# Side-chain choices in a minibinder for a Mycolicibacterium envelope stress protein

The target is an Asp23/Gls24 family envelope stress response protein from Mycolicibacterium.

Target sequence: MADDSIQDGLADPGGRGELVVLDRVAQRLAVHAARLTGGVHPHSAGLDRLTGRELPRATVSIAGDRARVQVTIAVGWPQPAIGVAAAVQRNVAEALRTYAALTVDRVDVAIDAVVDPMPSDRTVR

Starting binder sequence: SEEEEREKEELKRKFLEAYNILVEGLSPETVKKRRKRIAKRFDELYEEGKMTEEEKEYLKDLLKKNQ

Every structure here, and every gain, loss or tie, is a computational estimate rather than a measurement.

## Step 1: M51->I

What happens when M51, in a binder loop, becomes isoleucine?

Result: The variant ranks lower, and the starting design remains the parent. M51 has no lasting contact with the target, yet with isoleucine the complex can no longer be modelled reliably. The contacts do not explain the loss.

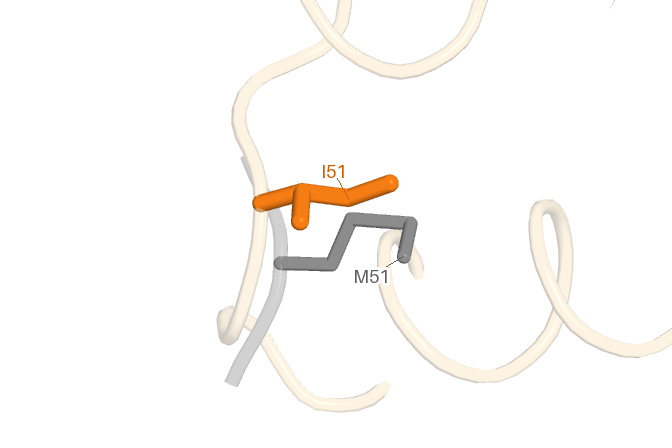
M51->I, with the old side chain gray and the new one orange; target residues, blue in these close-ups, are too distant to appear here. Each close-up shows one of several predicted models, with close polar atoms joined by dashes; the description keeps to bonds found in a majority of the models.

## Step 2: E24->D

Does shortening the acid at position 24, in the binder's first helix, matter?

Result: The two designs rank about level, so the parent stays. Aspartate forms the same salt bridge to the target's R28 as glutamate does. With the charge preserved, one less methylene seems to cost little.

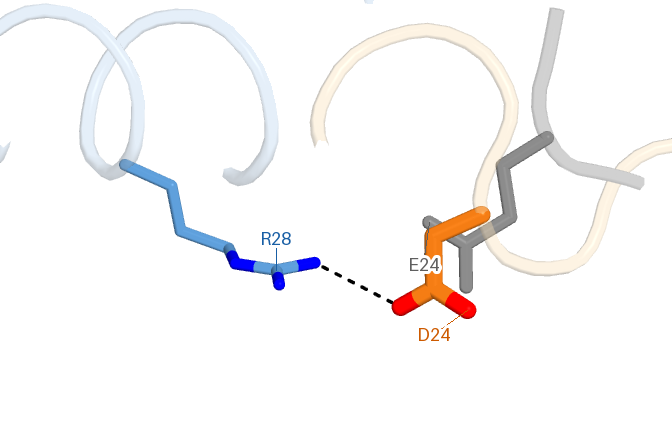
E24->D beside the target's R28.

## Step 3: F15->L

Can leucine stand in for F15 in the first helix?

Result: The substitution is inferior by the score and is dropped. F15 rests against the target's Y99, whereas the leucine variant has no dependable placement. Leucine is also hydrophobic, but it may lack the broad, flat face that suits a neighbouring tyrosine ring.

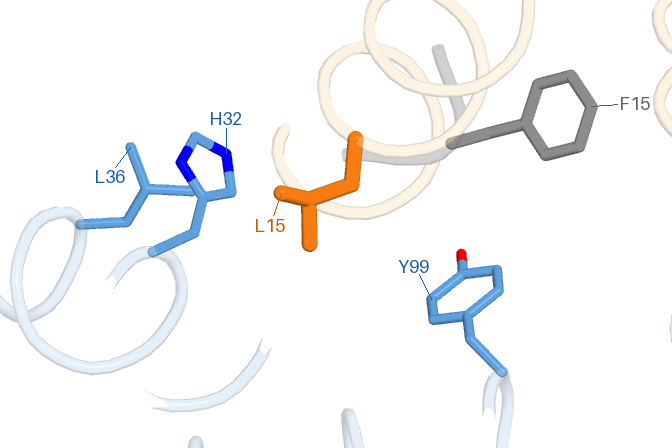
F15->L laid onto the parent's pose, with the target's H32, L36 and Y99.

## Step 4: E24->K

What does reversing the charge at binder position 24 do?

Result: Lysine ranks lower and is discarded. The parent's glutamate pairs with the target's R28; with lysine, the docking becomes uncertain. A likely reason is that a positive group replaces the arginine's negative partner, which fits the tolerance for aspartate.

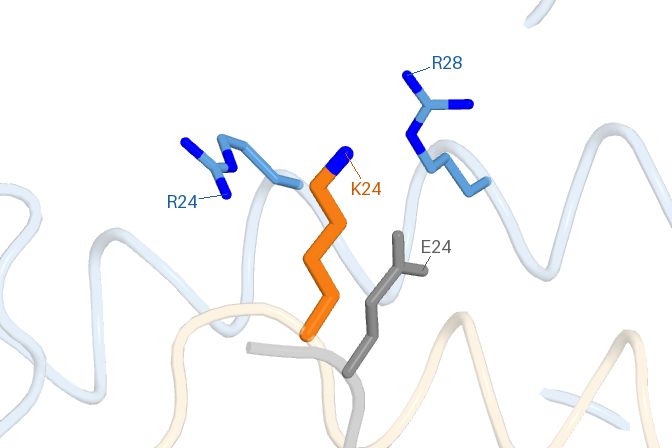
E24->K near the target's R24 and R28.

## Step 5: A18->G

How does the binder fare with glycine in place of A18, within the first helix?

Result: It is inferior by the score, and alanine stays. The alanine methyl touches the target's Y99, and without it no trustworthy complex emerges. Glycine both removes nonpolar surface and makes a helix more flexible, so either effect could be responsible.

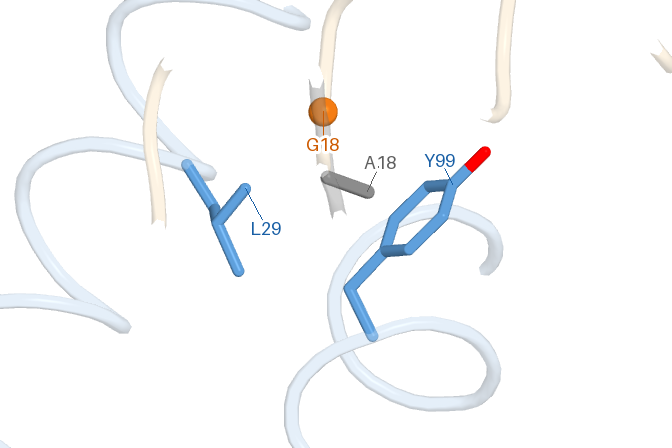
A18->G with the target's L29 and Y99.

## Step 6: F15->I

Does isoleucine suit binder position 15?

Result: This variant ranks below the parent and is set aside. Phenylalanine's contact with the target's Y99 gives way to an unresolved binding arrangement. Two aliphatic replacements have now lost ground, suggesting that hydrophobicity alone cannot replace the ring.

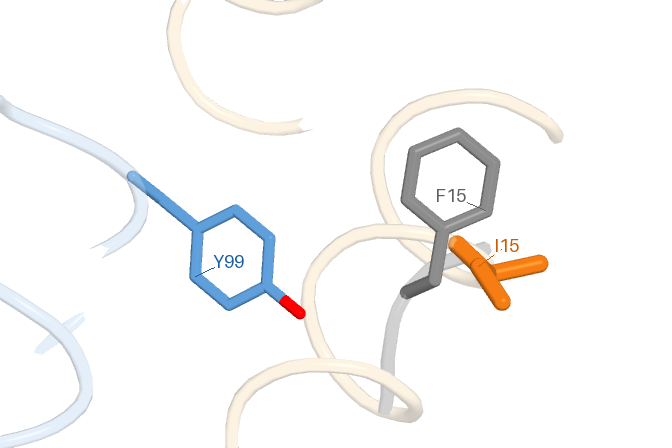
F15->I superimposed on the parent's pose, next to the target's Y99.

## Step 7: K8->Y

What follows from exchanging K8, early in the first helix, for tyrosine?

Result: The design ranks lower, leaving the parent unchanged. K8 makes no regular contact with the target, and the tyrosine variant cannot be placed with any assurance. No lost interaction accounts for this outcome.

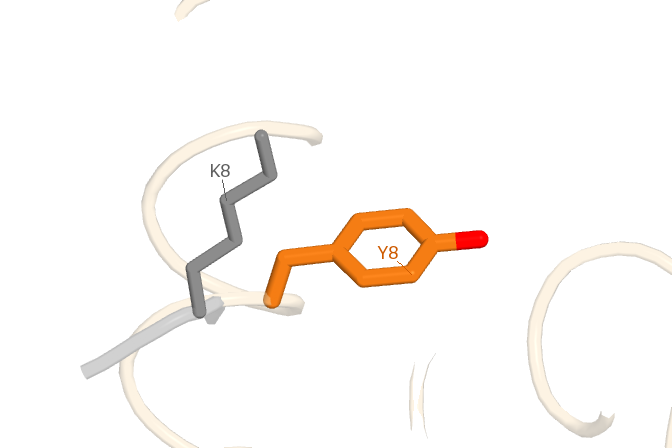
K8->Y, with no target residue near enough to be drawn.

## Step 8: R41->I

How does isoleucine compare with R41 in the binder's second helix?

Result: Isoleucine is inferior by the score and is not kept. R41 donates a hydrogen bond to the backbone of the target's R97 and lies against its A101. The variant's position on the target is uncertain, plausibly because a short, nonpolar side chain offers neither arginine's reach nor its hydrogen bonding.

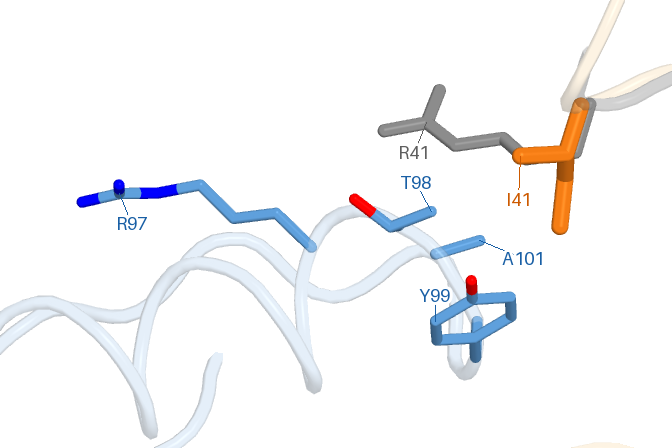
R41->I overlaid on the parent's pose, with the target's R97, T98, Y99 and A101.

## Step 9: L22->Q

What if L22, in the first helix, becomes a polar glutamine?

Result: The ranking is essentially unchanged, and the parent keeps leucine. L22 touches the target's V25 and Y99. Glutamine still meets V25, adds the target's L29 and hydrogen-bonds to the backbone of Y99.

The binder also moves. Its I21 and E24 gain backbone hydrogen bonds to the target's R28, and its L26 settles against the target's V21, while the salt bridge from E24 to R28 disappears. These gains and losses appear to cancel.

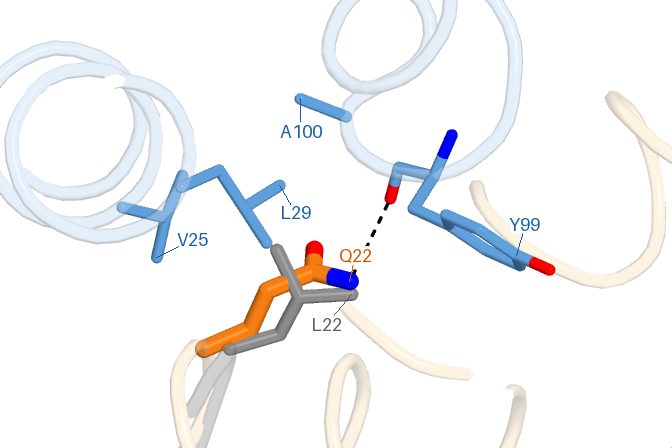
L22->Q, with the old binder laid onto the new pose, among the target's V25, L29, Y99 and A100.

## Step 10: L26->S

How does a small, polar serine do in place of the binder's loop residue L26?

Result: It is superior by the score, and this variant becomes the parent. Leucine only grazes the target's V21, and serine keeps no regular contact, although the binder shifts on the target. The contacts leave the gain unexplained; perhaps serine suits the loop better or permits a more favorable seating.

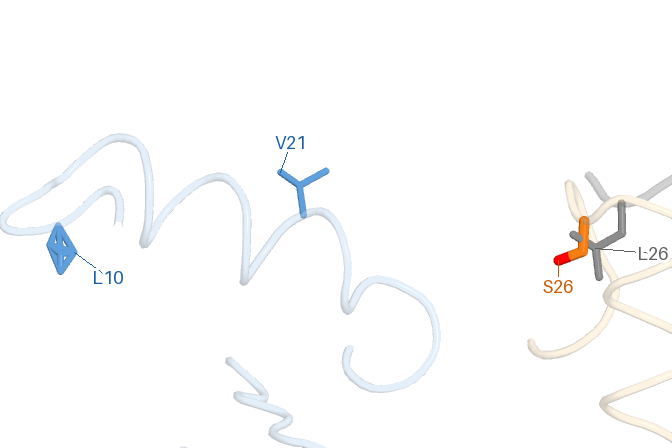
L26->S with the target's L10 and V21.

## Step 11: F42->L

Can leucine take over from F42 in the second helix?

Result: The variant ranks far below the new parent and is dropped. F42 lies against the target's T98 and Y99, and with leucine the predicted complex becomes unreliable. The larger ring may be needed to cover that patch, or to support the binder's own helices.

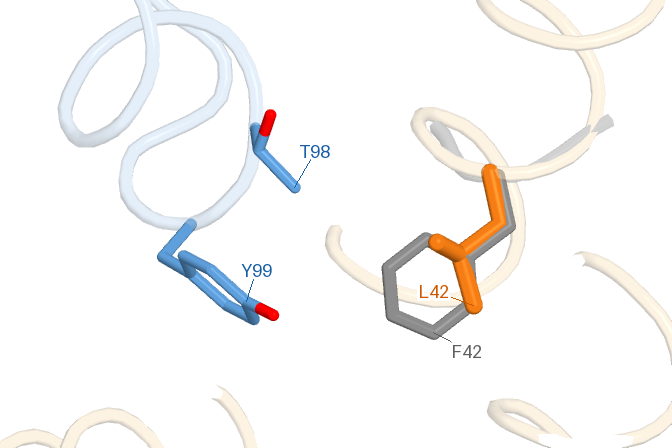
F42->L laid onto the parent's pose, facing the target's T98 and Y99.

## Step 12: K14->N

What is the effect of asparagine in place of K14 in the first helix?

Result: It is far inferior by the score, so lysine stays. K14 has no persistent partner on the target, yet the variant finds no convincing placement. The contacts offer no explanation, though asparagine's weaker preference for helices might contribute.

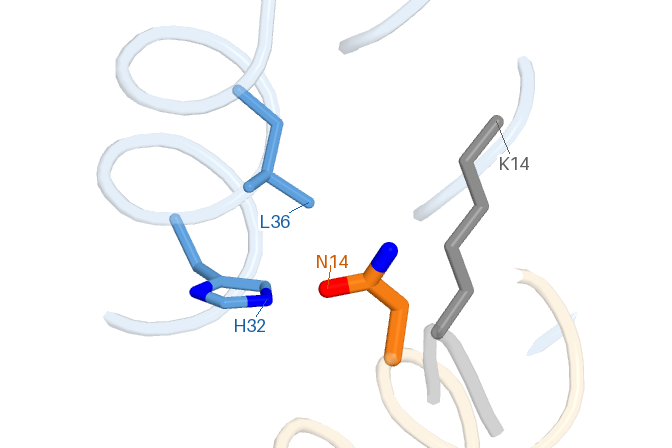
K14->N superimposed on the parent's pose, near the target's H32 and L36.

## Step 13: E24->Y

How does an aromatic side chain fare at binder position 24?

Result: Tyrosine ranks much lower and is discarded. It cannot reproduce glutamate's salt bridge to the target's R28, and the docking is left in doubt. Of the replacements tried here, only aspartate holds level, which points to a preference for negative charge.

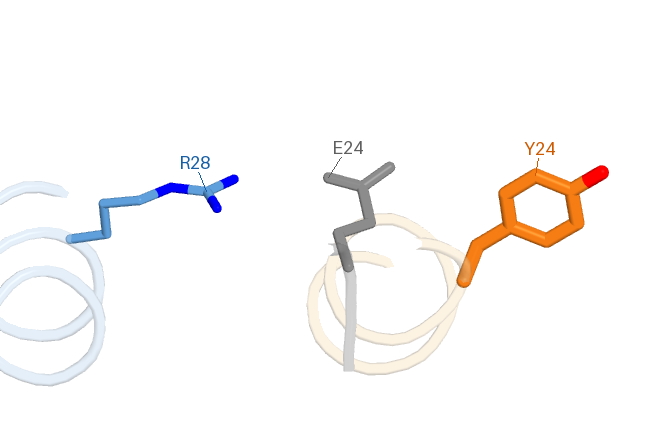
E24->Y overlaid on the parent's pose, beside the target's R28.

## Step 14: L22->Y

What happens with tyrosine at binder position 22?

Result: The design is far inferior by the score, and leucine remains. In this parent L22 touches the target's Y99, while the tyrosine variant yields no reliable arrangement. Since glutamine was tolerated in the earlier parent, the bulk and rigidity of the ring are likelier causes than its polarity.

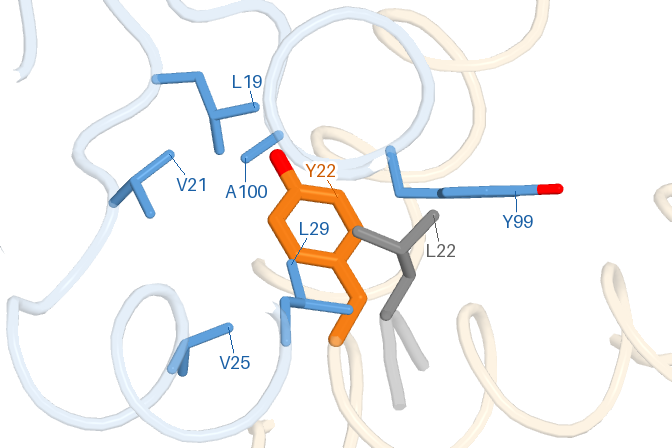
L22->Y among the target's L19, V21, V25, L29, Y99 and A100.

## Step 15: F15->Y

Does adding a hydroxyl to the ring of the binder's F15 make a difference?

Result: The variant ranks far lower and is not retained. Phenylalanine sits against the target's Y99, but the tyrosine version cannot be docked dependably. The hydroxyl may crowd its neighbours or be buried without a partner. Together with leucine and isoleucine, this suggests a site that favors a flat, wholly nonpolar ring.

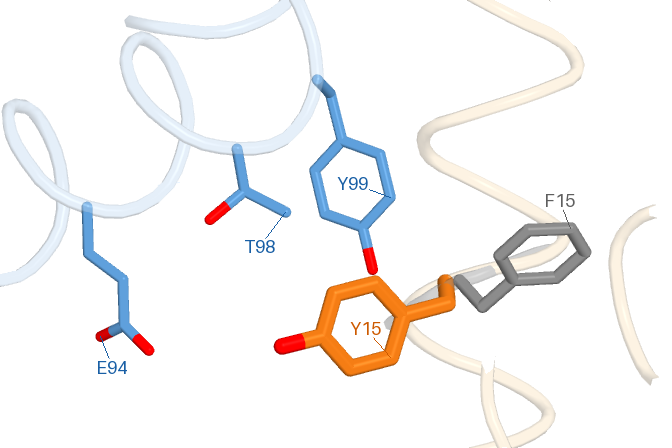
F15->Y laid onto the parent's pose, with the target's E94, T98 and Y99.

## Step 16: G25->E

What comes of replacing G25, at the end of the first helix, with glutamate?

Result: The substitution is far superior by the score and gives a new parent. Glycine has no lasting target contact. Glutamate lies along the target's R24, V25 and R28 and forms salt bridges with both arginines. One acid meeting two positive charges is a plausible source of the gain, and replacing glycine may also steady the helix.

The binder repositions as well. Its K14 now meets the target's L36, and its R34 touches the target's A100 and hydrogen-bonds to that residue's backbone. In exchange, the binder's L22 leaves the target's Y99, and its R41 gives up both the backbone bond to R97 and the contact with A101. The improvement may reflect this whole rearrangement.

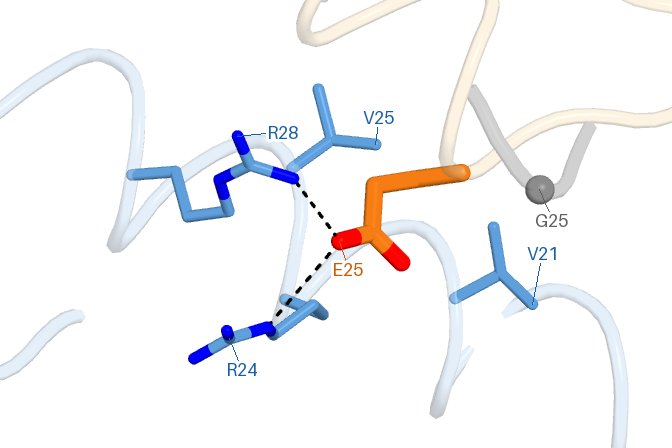
G25->E, with the old binder laid onto the new pose, by the target's V21, R24, V25 and R28.

## Step 17: A18->L

How does the larger leucine do at binder position 18?

Result: It ranks higher and is carried forward. Alanine touches only the target's Y99, whereas leucine also reaches the target's L29, H32, A33 and L36. Nearby, the binder's E17 gains contact with L36, and its Y19 with Y99. Leucine appears to fill a largely nonpolar space that alanine leaves partly empty, consistent with the loss seen for glycine.

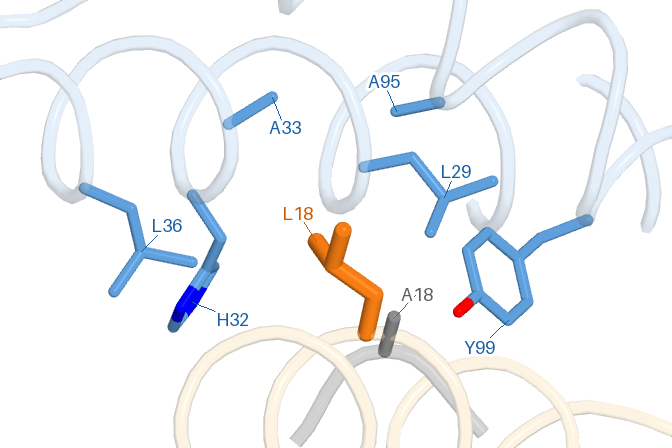
A18->L among the target's L29, H32, A33, L36, A95 and Y99.

## The final design

The best design carries A18->L/G25->E/L26->S. It ranks far above the starting binder, and its interface is predicted with confidence.

Final binder sequence: SEEEEREKEELKRKFLELYNILVEESSPETVKKRRKRIAKRFDELYEEGKMTEEEKEYLKDLLKKNQ

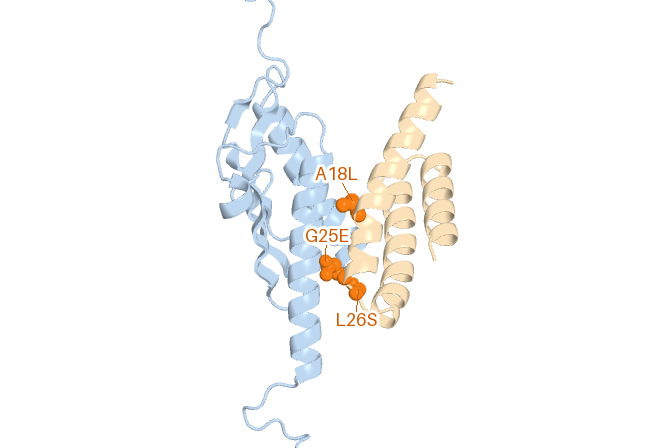
The whole final complex, with the target pale blue, the binder pale orange and the side chains that differ from the start as orange spheres.

## What this target wants from a binder

The predictions favor nonpolar cover for the target's Y99 and for the helix face bearing L29, H32, A33 and L36. On the binder, leucine at 18 spans this patch, and phenylalanine at 15 outranks leucine, isoleucine and tyrosine beside Y99. The binder's K14, E17, Y19 and I21 add surrounding contacts.

They also favor acids opposite the target's R24 and R28. Glutamate at binder position 25 pairs with both, while position 24 pairs with R28 and accepted either glutamate or aspartate in the starting design. In the adjoining binder loop, serine is preferred to leucine at 26.

The binder's second helix covers the target's stretch from E94 to A101. Its R34 hydrogen-bonds to the backbone of Y99 and A100, with further contacts from the binder's R37, I38 and L45. Its R41 forms a salt bridge with the target's E94, though it also sits near the like-charged R97. Long hydrogen-bond donors seem to suit this region.

The predictions argue against glycine at binder position 18, tyrosine at 22, lysine or tyrosine at 24, isoleucine at 41 and leucine at 42, each judged in an earlier parent. K8->Y, K14->N and M51->I also rank lower despite removing no regular contact, so a residue that does not touch the target is not necessarily free to change.